# Shaping an antibody against a very short patch repair endonuclease

An arginine on a helix of the target, very short patch repair endonuclease from Bacteroidales, meets loops from both chains of the starting antibody Fv. A second arginine and a glutamate lie nearby, beside a hydrophobic patch.

Target sequence: MADKMTSQQRHRCMSSIKSLDTKPEMVVRRWLWREGFRYRLHVKSLPGTPDIVLRKLKTVIFVNGCFWHGHIEGECYRPSKSNIEFWTQKIKRNRERDVSNSLALRSKGWKVLVVWECQLIKKRRMETLSALSLKLSEILLDLNGAKRYSVDLK

Starting design: VH: EVQLVESGGGLVQPDGSLRLSCAVSGYSVIDGFHMNWIRQTPGKGLEWVASVTSIGRTYYNPSVKGRITISRDGSKNTFYLQMNSLRAEDTAVYYCAKLDFIDGGFLFAVWGQGTLVTVSS VL: DIQLTQSPSSLSASVGDRVTITCRASKSLRFAGLYDLNWYQQKPGRAPKLLIYAASTLHSGVPSRFSGSGSGTDFTLTISSLQPEDFATYYCQQFRDNPLTFGQGTKVEIK

Numbering runs sequentially along each chain, not by an antibody convention. All structures and binding outcomes here are computed estimates, and none has been measured. Each variant is built on the current lead, initially the starting design, and compared with it.

## 1. Heavy-chain 101 and light-chain 36

Q: This variant has tyrosine in place of heavy-chain Phe101, which packs against target Val27, Arg30, Trp31, Met126 and Leu129. It also has histidine in place of light-chain Asp36, a salt-bridge partner of target Arg30. Does binding get better or worse?

A: Worse, by prediction, so the lead stays. No reliable bound structure emerges. A hydroxyl may suit the greasy patch poorly, and histidine lacks the negative charge that pairs with arginine. Either could be responsible.

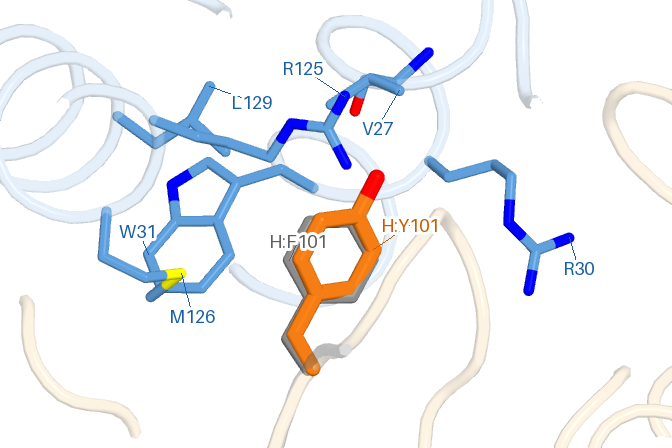
Tyrosine in place of heavy-chain Phe101, overlaid on the earlier pose near target Val27, Trp31 and Met126, with the old side chain gray, the new orange and target residues blue. In every panel, a dashed line is a polar contact in that particular model; only those that persist from model to model count as bonds in the text.

## 2. Light-chain 54 and 100

Q: Light-chain Ala54 rests against target Leu20, and light-chain Leu100 grazes target Arg34. Would serine in place of Ala54 and threonine in place of Leu100 hurt the antibody's grip?

A: Yes, predicted binding weakens greatly, and the lead is unchanged. The variant cannot be placed with confidence. Both mutations make nonpolar positions more polar, but such modest contacts hardly explain so large a loss.

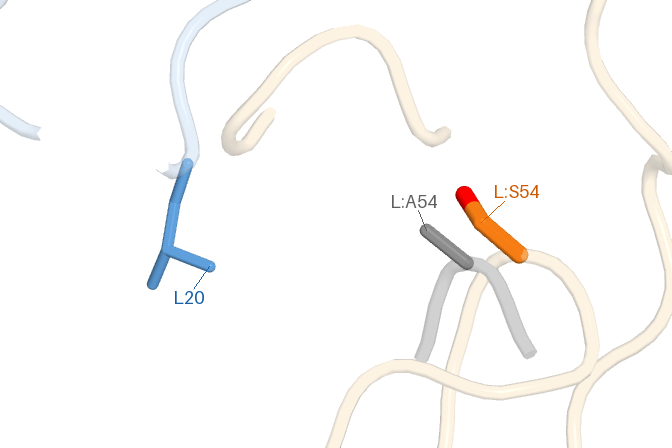
Serine in place of light-chain Ala54, with target Leu20.

## 3. Heavy-chain 55 and light-chain 96

Q: Heavy-chain Ile55 packs against target Phe37 and Ser133, while light-chain Arg96 only brushes target Arg34. Is threonine in place of Ile55, with glutamate in place of Arg96, deleterious?

A: Yes, the pair is predicted to be deleterious and is dropped. Its binding geometry is uncertain. Threonine offers less hydrophobic surface to Phe37, a plausible cost, though the charge reversal may also matter.

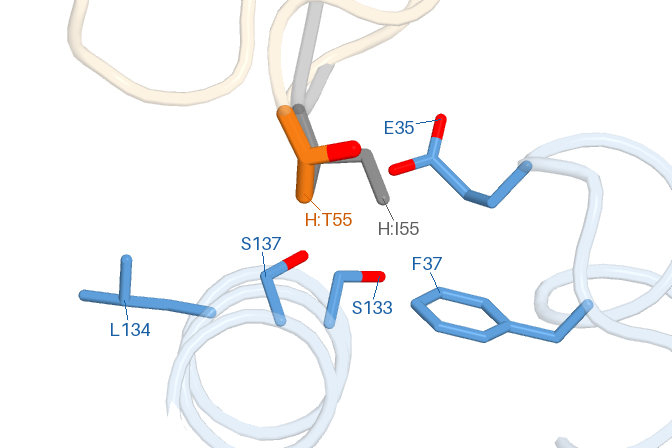
Threonine in place of heavy-chain Ile55, with target Phe37, Ser133 and Leu134.

## 4. Heavy-chain 34 and light-chain 57

Q: Heavy-chain His34 leans on target Arg34, and light-chain Thr57 skims target Lys18 and Leu20. Would a variant with asparagine in place of His34 and aspartate in place of Thr57 outcompete the current lead?

A: Plausibly not; they look evenly matched in the prediction, so the lead stays. Asn34 just reaches target Glu35, Asp57 has no lasting contact, and heavy-chain Asp103 loses a backbone hydrogen bond to target Thr22. The lost contacts appear dispensable.

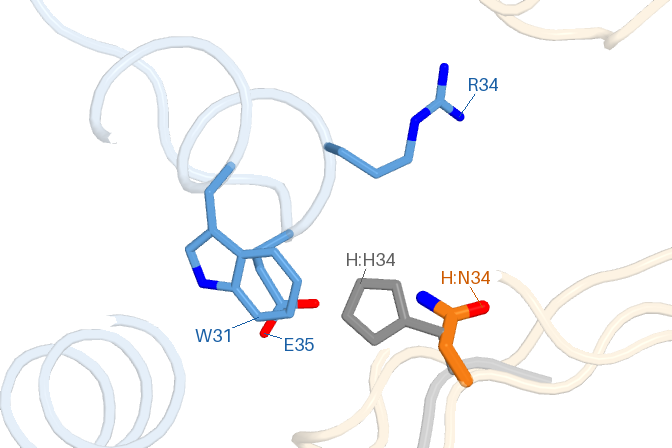
Asparagine in place of heavy-chain His34, with target Trp31, Arg34 and Glu35.

## 5. Heavy-chain 54 and 57

Q: Heavy-chain Ser54 hydrogen-bonds to target Glu35 through backbone and side chain. Heavy-chain Arg57 bonds to the backbone of target Gly36 and packs against it and Leu153. With threonine in place of Ser54 and phenylalanine in place of Arg57, does binding get better or worse?

A: Better, the prediction says, and this variant becomes the current lead. Thr54 keeps the hydrogen bonding and adds packing against target Trp31 and Glu35. Phe57 gives up arginine's bond but lies against target Gly36, Phe37 and Leu140. Covering more nonpolar surface probably helps, though neither mutation is tested alone.

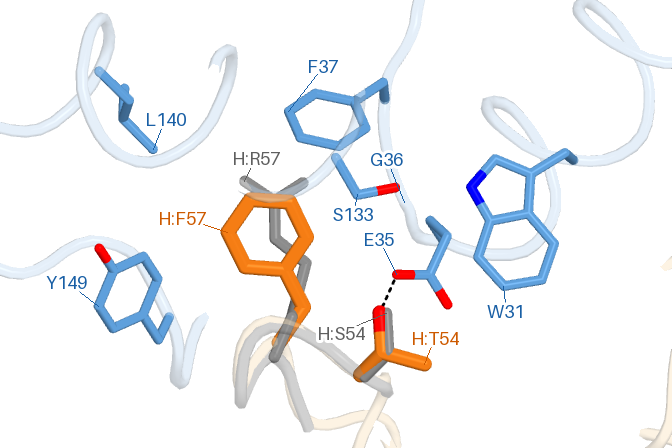
Threonine in place of heavy-chain Ser54 and phenylalanine in place of Arg57, with target Trp31, Glu35, Phe37 and Leu140.

## 6. Heavy-chain 53 and light-chain 56

Q: Heavy-chain Thr53 sits against target Glu35, while light-chain Ser56 has no stable target contact. Would tyrosine in place of Thr53 and aspartate in place of Ser56 hurt the grip?

A: Yes, modelled binding falls sharply, and neither is kept. Tyr53 still meets Glu35, and Asp56 finds no partner. Heavy-chain His34, Thr54 and Phe57 lose packing against target Arg34, Glu35 and Gly36, respectively, suggesting that the bulky ring displaces its neighbours.

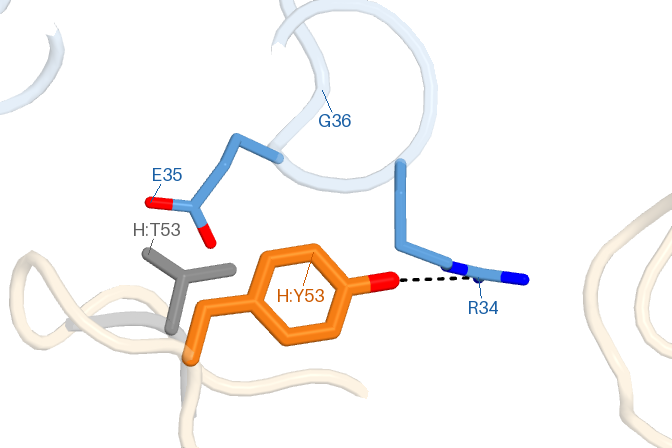
Tyrosine in place of heavy-chain Thr53, with target Arg34, Glu35 and Gly36.

## 7. Heavy-chain 106 and light-chain 32

Q: Heavy-chain Phe106 packs against target Arg30 and Arg34, and light-chain Ala32 against target Met26 and Arg30. Is leucine in place of Phe106, with lysine in place of Ala32, deleterious?

A: Yes, severely so in the prediction, and the lead stands. No dependable complex results. Leucine removes an aromatic face of the kind arginines favor, while lysine brings bulk and positive charge beside Arg30. Both are plausible causes.

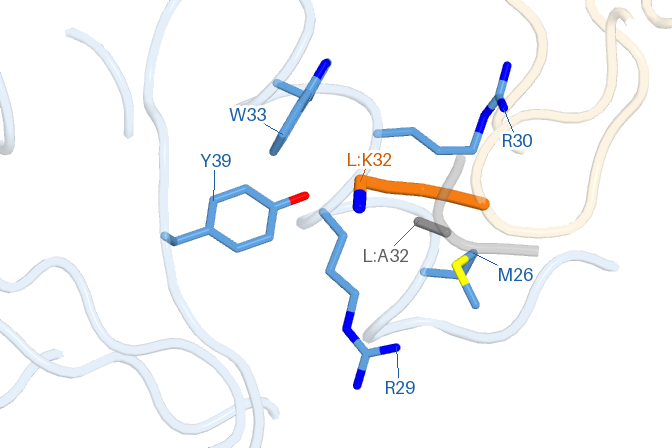
Lysine in place of light-chain Ala32, with target Met26, Arg29 and Arg30.

## 8. Heavy-chain 55 and light-chain 34

Q: Heavy-chain Ile55 now touches target Phe37, Ser133 and Ser137, and light-chain Leu34 touches target Leu20 and Arg30. Would lysine in place of Ile55 and arginine in place of Leu34 outcompete the current lead?

A: No, the variant is expected to lose badly and is set aside. Its placement is unresolved. Like threonine earlier, lysine may be too polar beside Phe37, and the new arginine could repel target Arg30.

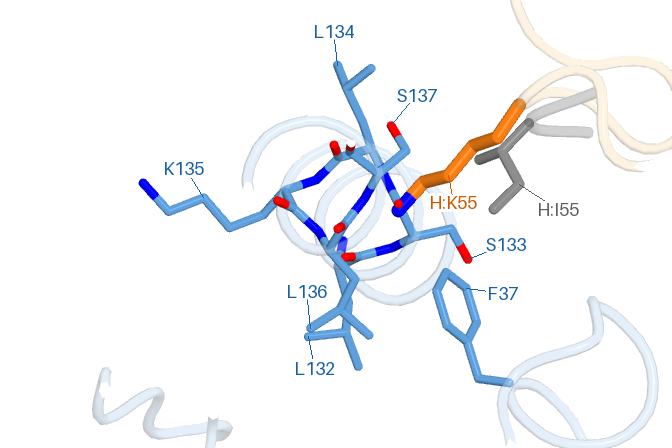
Lysine in place of heavy-chain Ile55, overlaid on the earlier pose near target Phe37, Ser133 and Ser137.

## 9. Heavy-chain 60 and 105

Q: Heavy-chain Tyr60 makes no consistent target contact, and heavy-chain Gly105 lightly touches target Leu20 and Arg30. Does binding get better or worse with phenylalanine in place of Tyr60 and serine in place of Gly105?

A: Much worse, as computed, so the lead remains. Phe60 still has no partner, Ser105 grazes Arg30, and heavy-chain Phe106 gains contact with target Trp31. These small shifts do not explain the loss.

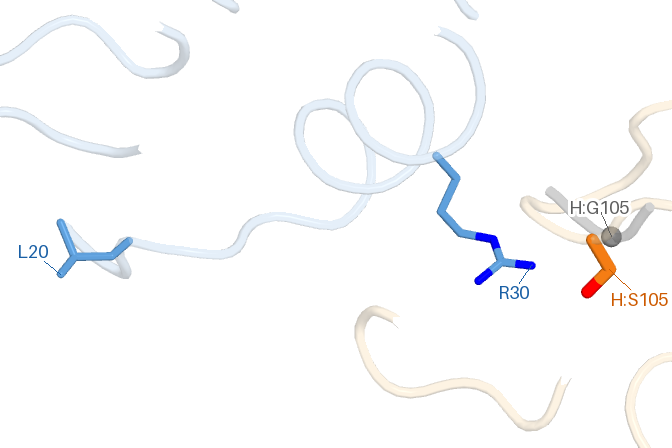
Serine in place of heavy-chain Gly105, with target Leu20 and Arg30.

## 10. Heavy-chain 99 and light-chain 36

Q: Heavy-chain Leu99 packs against target Arg34, and light-chain Asp36 pairs with target Arg30. Would valine in place of Leu99 and asparagine in place of Asp36 hurt the grip?

A: Yes, predicted binding is far weaker, and both are discarded. There is no trustworthy bound model. Valine may be too short to reach Arg34. Asparagine, like histidine earlier, removes the negative charge facing Arg30, which suggests that the salt bridge matters without isolating its effect.

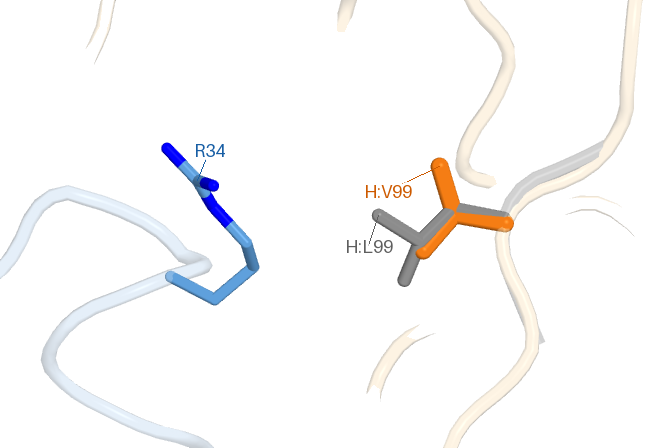
Valine in place of heavy-chain Leu99, overlaid on the earlier pose near target Arg34.

## 11. Heavy-chain 32 and 53

Q: Heavy-chain Gly32 has no regular target contact, and heavy-chain Thr53 packs against target Glu35. Is threonine in place of Gly32, with asparagine in place of Thr53, deleterious?

A: No, it is predicted to be advantageous, and this variant takes the lead. Thr32 brushes target Ser130. Asn53 keeps the packing and hydrogen-bonds to the Glu35 backbone, as heavy-chain Tyr59 now does too, although heavy-chain Phe57 loses target Gly36. A compact amide may fit where tyrosine seemed to crowd, but Thr32 could share the credit.

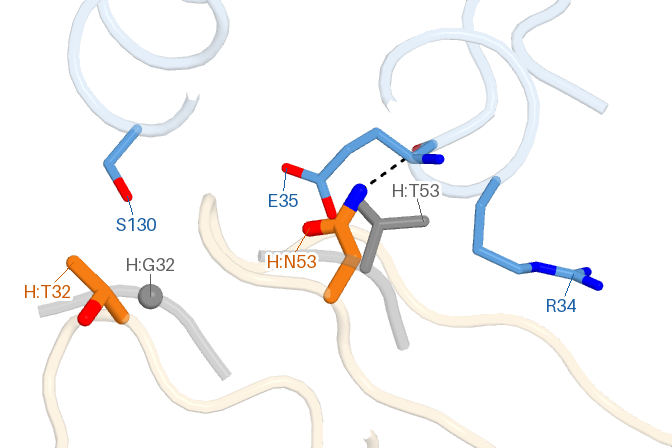
Asparagine in place of heavy-chain Thr53 and threonine in place of Gly32, with target Arg34, Glu35 and Ser130.

## 12. Heavy-chain 59 and 101

Q: Heavy-chain Tyr59 bonds to the backbone of target Glu35, and heavy-chain Phe101 fills the patch around target Val27, Trp31, Met126 and Leu129. Would tryptophan in place of Tyr59 and leucine in place of Phe101 outcompete the current lead?

A: No, it is predicted to lose by a wide margin, so the lead holds. Trp59 packs against Glu35 but bonds to the backbone of target Leu153 instead. Leu101 only skims the patch. Heavy-chain Phe106 gains target Trp31, while light-chain Ala32 loses target Met26. Together with the earlier tyrosine at 101, this suggests a need for both phenylalanine's size and its nonpolar character, though Trp59 may contribute to the loss.

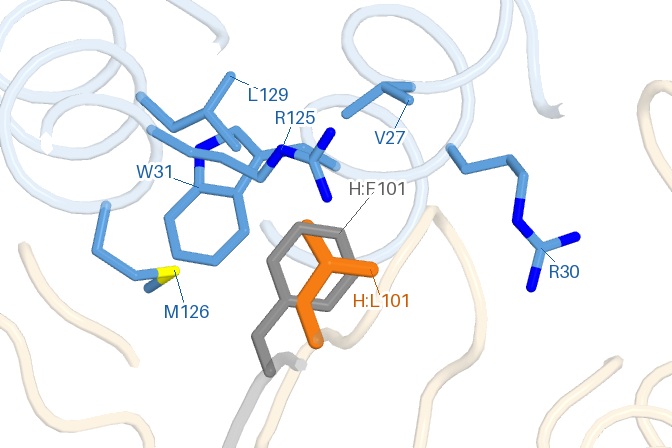
Leucine in place of heavy-chain Phe101, with target Val27, Trp31, Met126 and Leu129.

## 13. Heavy-chain 99 and light-chain 35

Q: Heavy-chain Leu99 lies against target Arg34, while light-chain Tyr35 has no persistent target contact. With glutamate in place of Leu99 and aspartate in place of Tyr35, does binding get better or worse?

A: Better, according to the prediction, making this the current lead. Glu99 keeps the packing and adds a salt bridge to Arg34, while Asp35 has no direct partner. Light-chain Phe95 trades its backbone hydrogen bond to Arg34 for packing, light-chain Leu100 closes against the same arginine, and heavy-chain Ile55 gains target Leu134. Glutamate offers reach and complementary charge, both lacking in valine. That is the likelier explanation, though Asp35 may help indirectly.

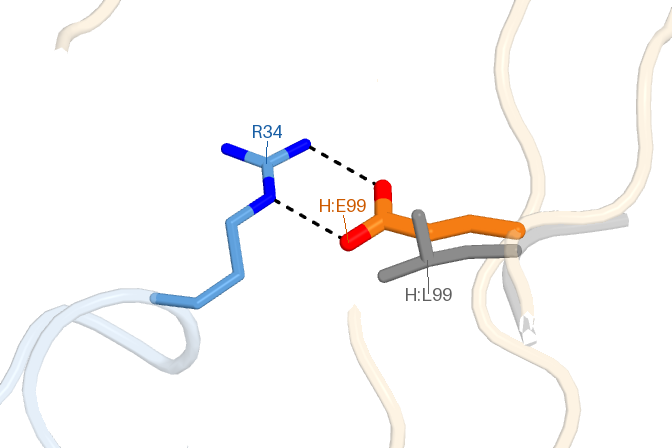
Glutamate in place of heavy-chain Leu99, with target Arg34.

## 14. Heavy-chain 105 and light-chain 59

Q: Heavy-chain Gly105 grazes target Arg30, and light-chain His59 has no settled target contact. Would alanine in place of Gly105 and phenylalanine in place of His59 hurt the grip?

A: No, predicted binding holds about steady, and the lead is retained. Ala105 still grazes Arg30, Phe59 finds no partner, and heavy-chain Phe101 loses its Arg30 contact. A methyl seems tolerated at 105, so the earlier loss with serine cannot simply mean that glycine is required.

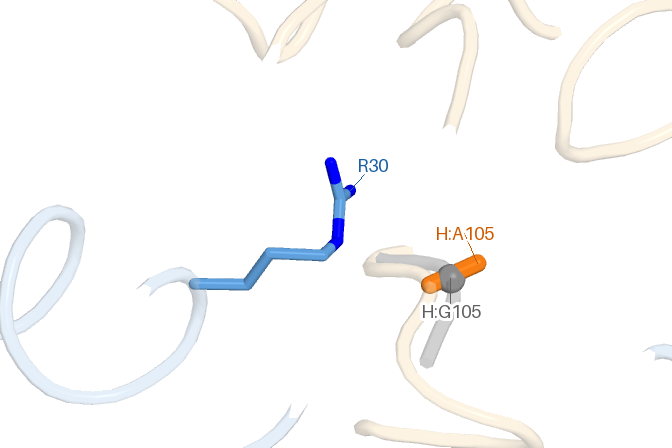
Alanine in place of heavy-chain Gly105, with the earlier binder overlaid on the new pose near target Arg30.

## The final design

Variant 13 is the best overall, with a confidently modelled interface and far better predicted binding than the start. It carries heavy-chain Thr32, Asn53, Thr54, Phe57 and Glu99, plus light-chain Asp35.

Final sequence: VH: EVQLVESGGGLVQPDGSLRLSCAVSGYSVIDTFHMNWIRQTPGKGLEWVASVNTIGFTYYNPSVKGRITISRDGSKNTFYLQMNSLRAEDTAVYYCAKEDFIDGGFLFAVWGQGTLVTVSS VL: DIQLTQSPSSLSASVGDRVTITCRASKSLRFAGLDDLNWYQQKPGRAPKLLIYAASTLHSGVPSRFSGSGSGTDFTLTISSLQPEDFATYYCQQFRDNPLTFGQGTKVEIK

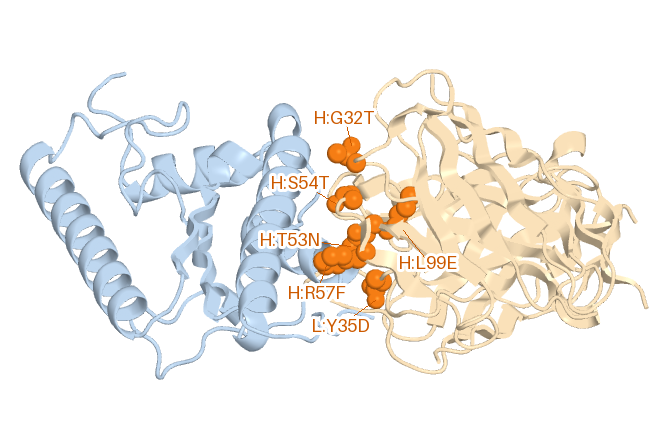
The final complex, with the target pale blue, the binder pale orange and side chains that differ from the start as orange spheres.

## What this target wants

The predictions favor meeting target Arg30 and Arg34 with both negative charge and aromatic packing. Light-chain Asp36 pairs with Arg30, heavy-chain Glu99 pairs with Arg34, and heavy-chain Phe106 lies against both. Light-chain Phe31 adds packing at Arg30, and light-chain Phe95 at Arg34.

Around target Glu35, they favor compact hydrogen-bonding side chains at heavy-chain 53 and 54, supported by Tyr59. For the nonpolar surfaces, they favor heavy-chain Phe101 against target Val27, Trp31, Met126 and Leu129, and heavy-chain Ile55 against target Phe37 and Leu134.

They disfavor positive charge near Arg30, neutralizing light-chain Asp36, a bulky ring at heavy-chain 53, and smaller or more polar replacements at heavy-chain 55 and 101. Because the mutations come in pairs, each single-position preference remains an inference.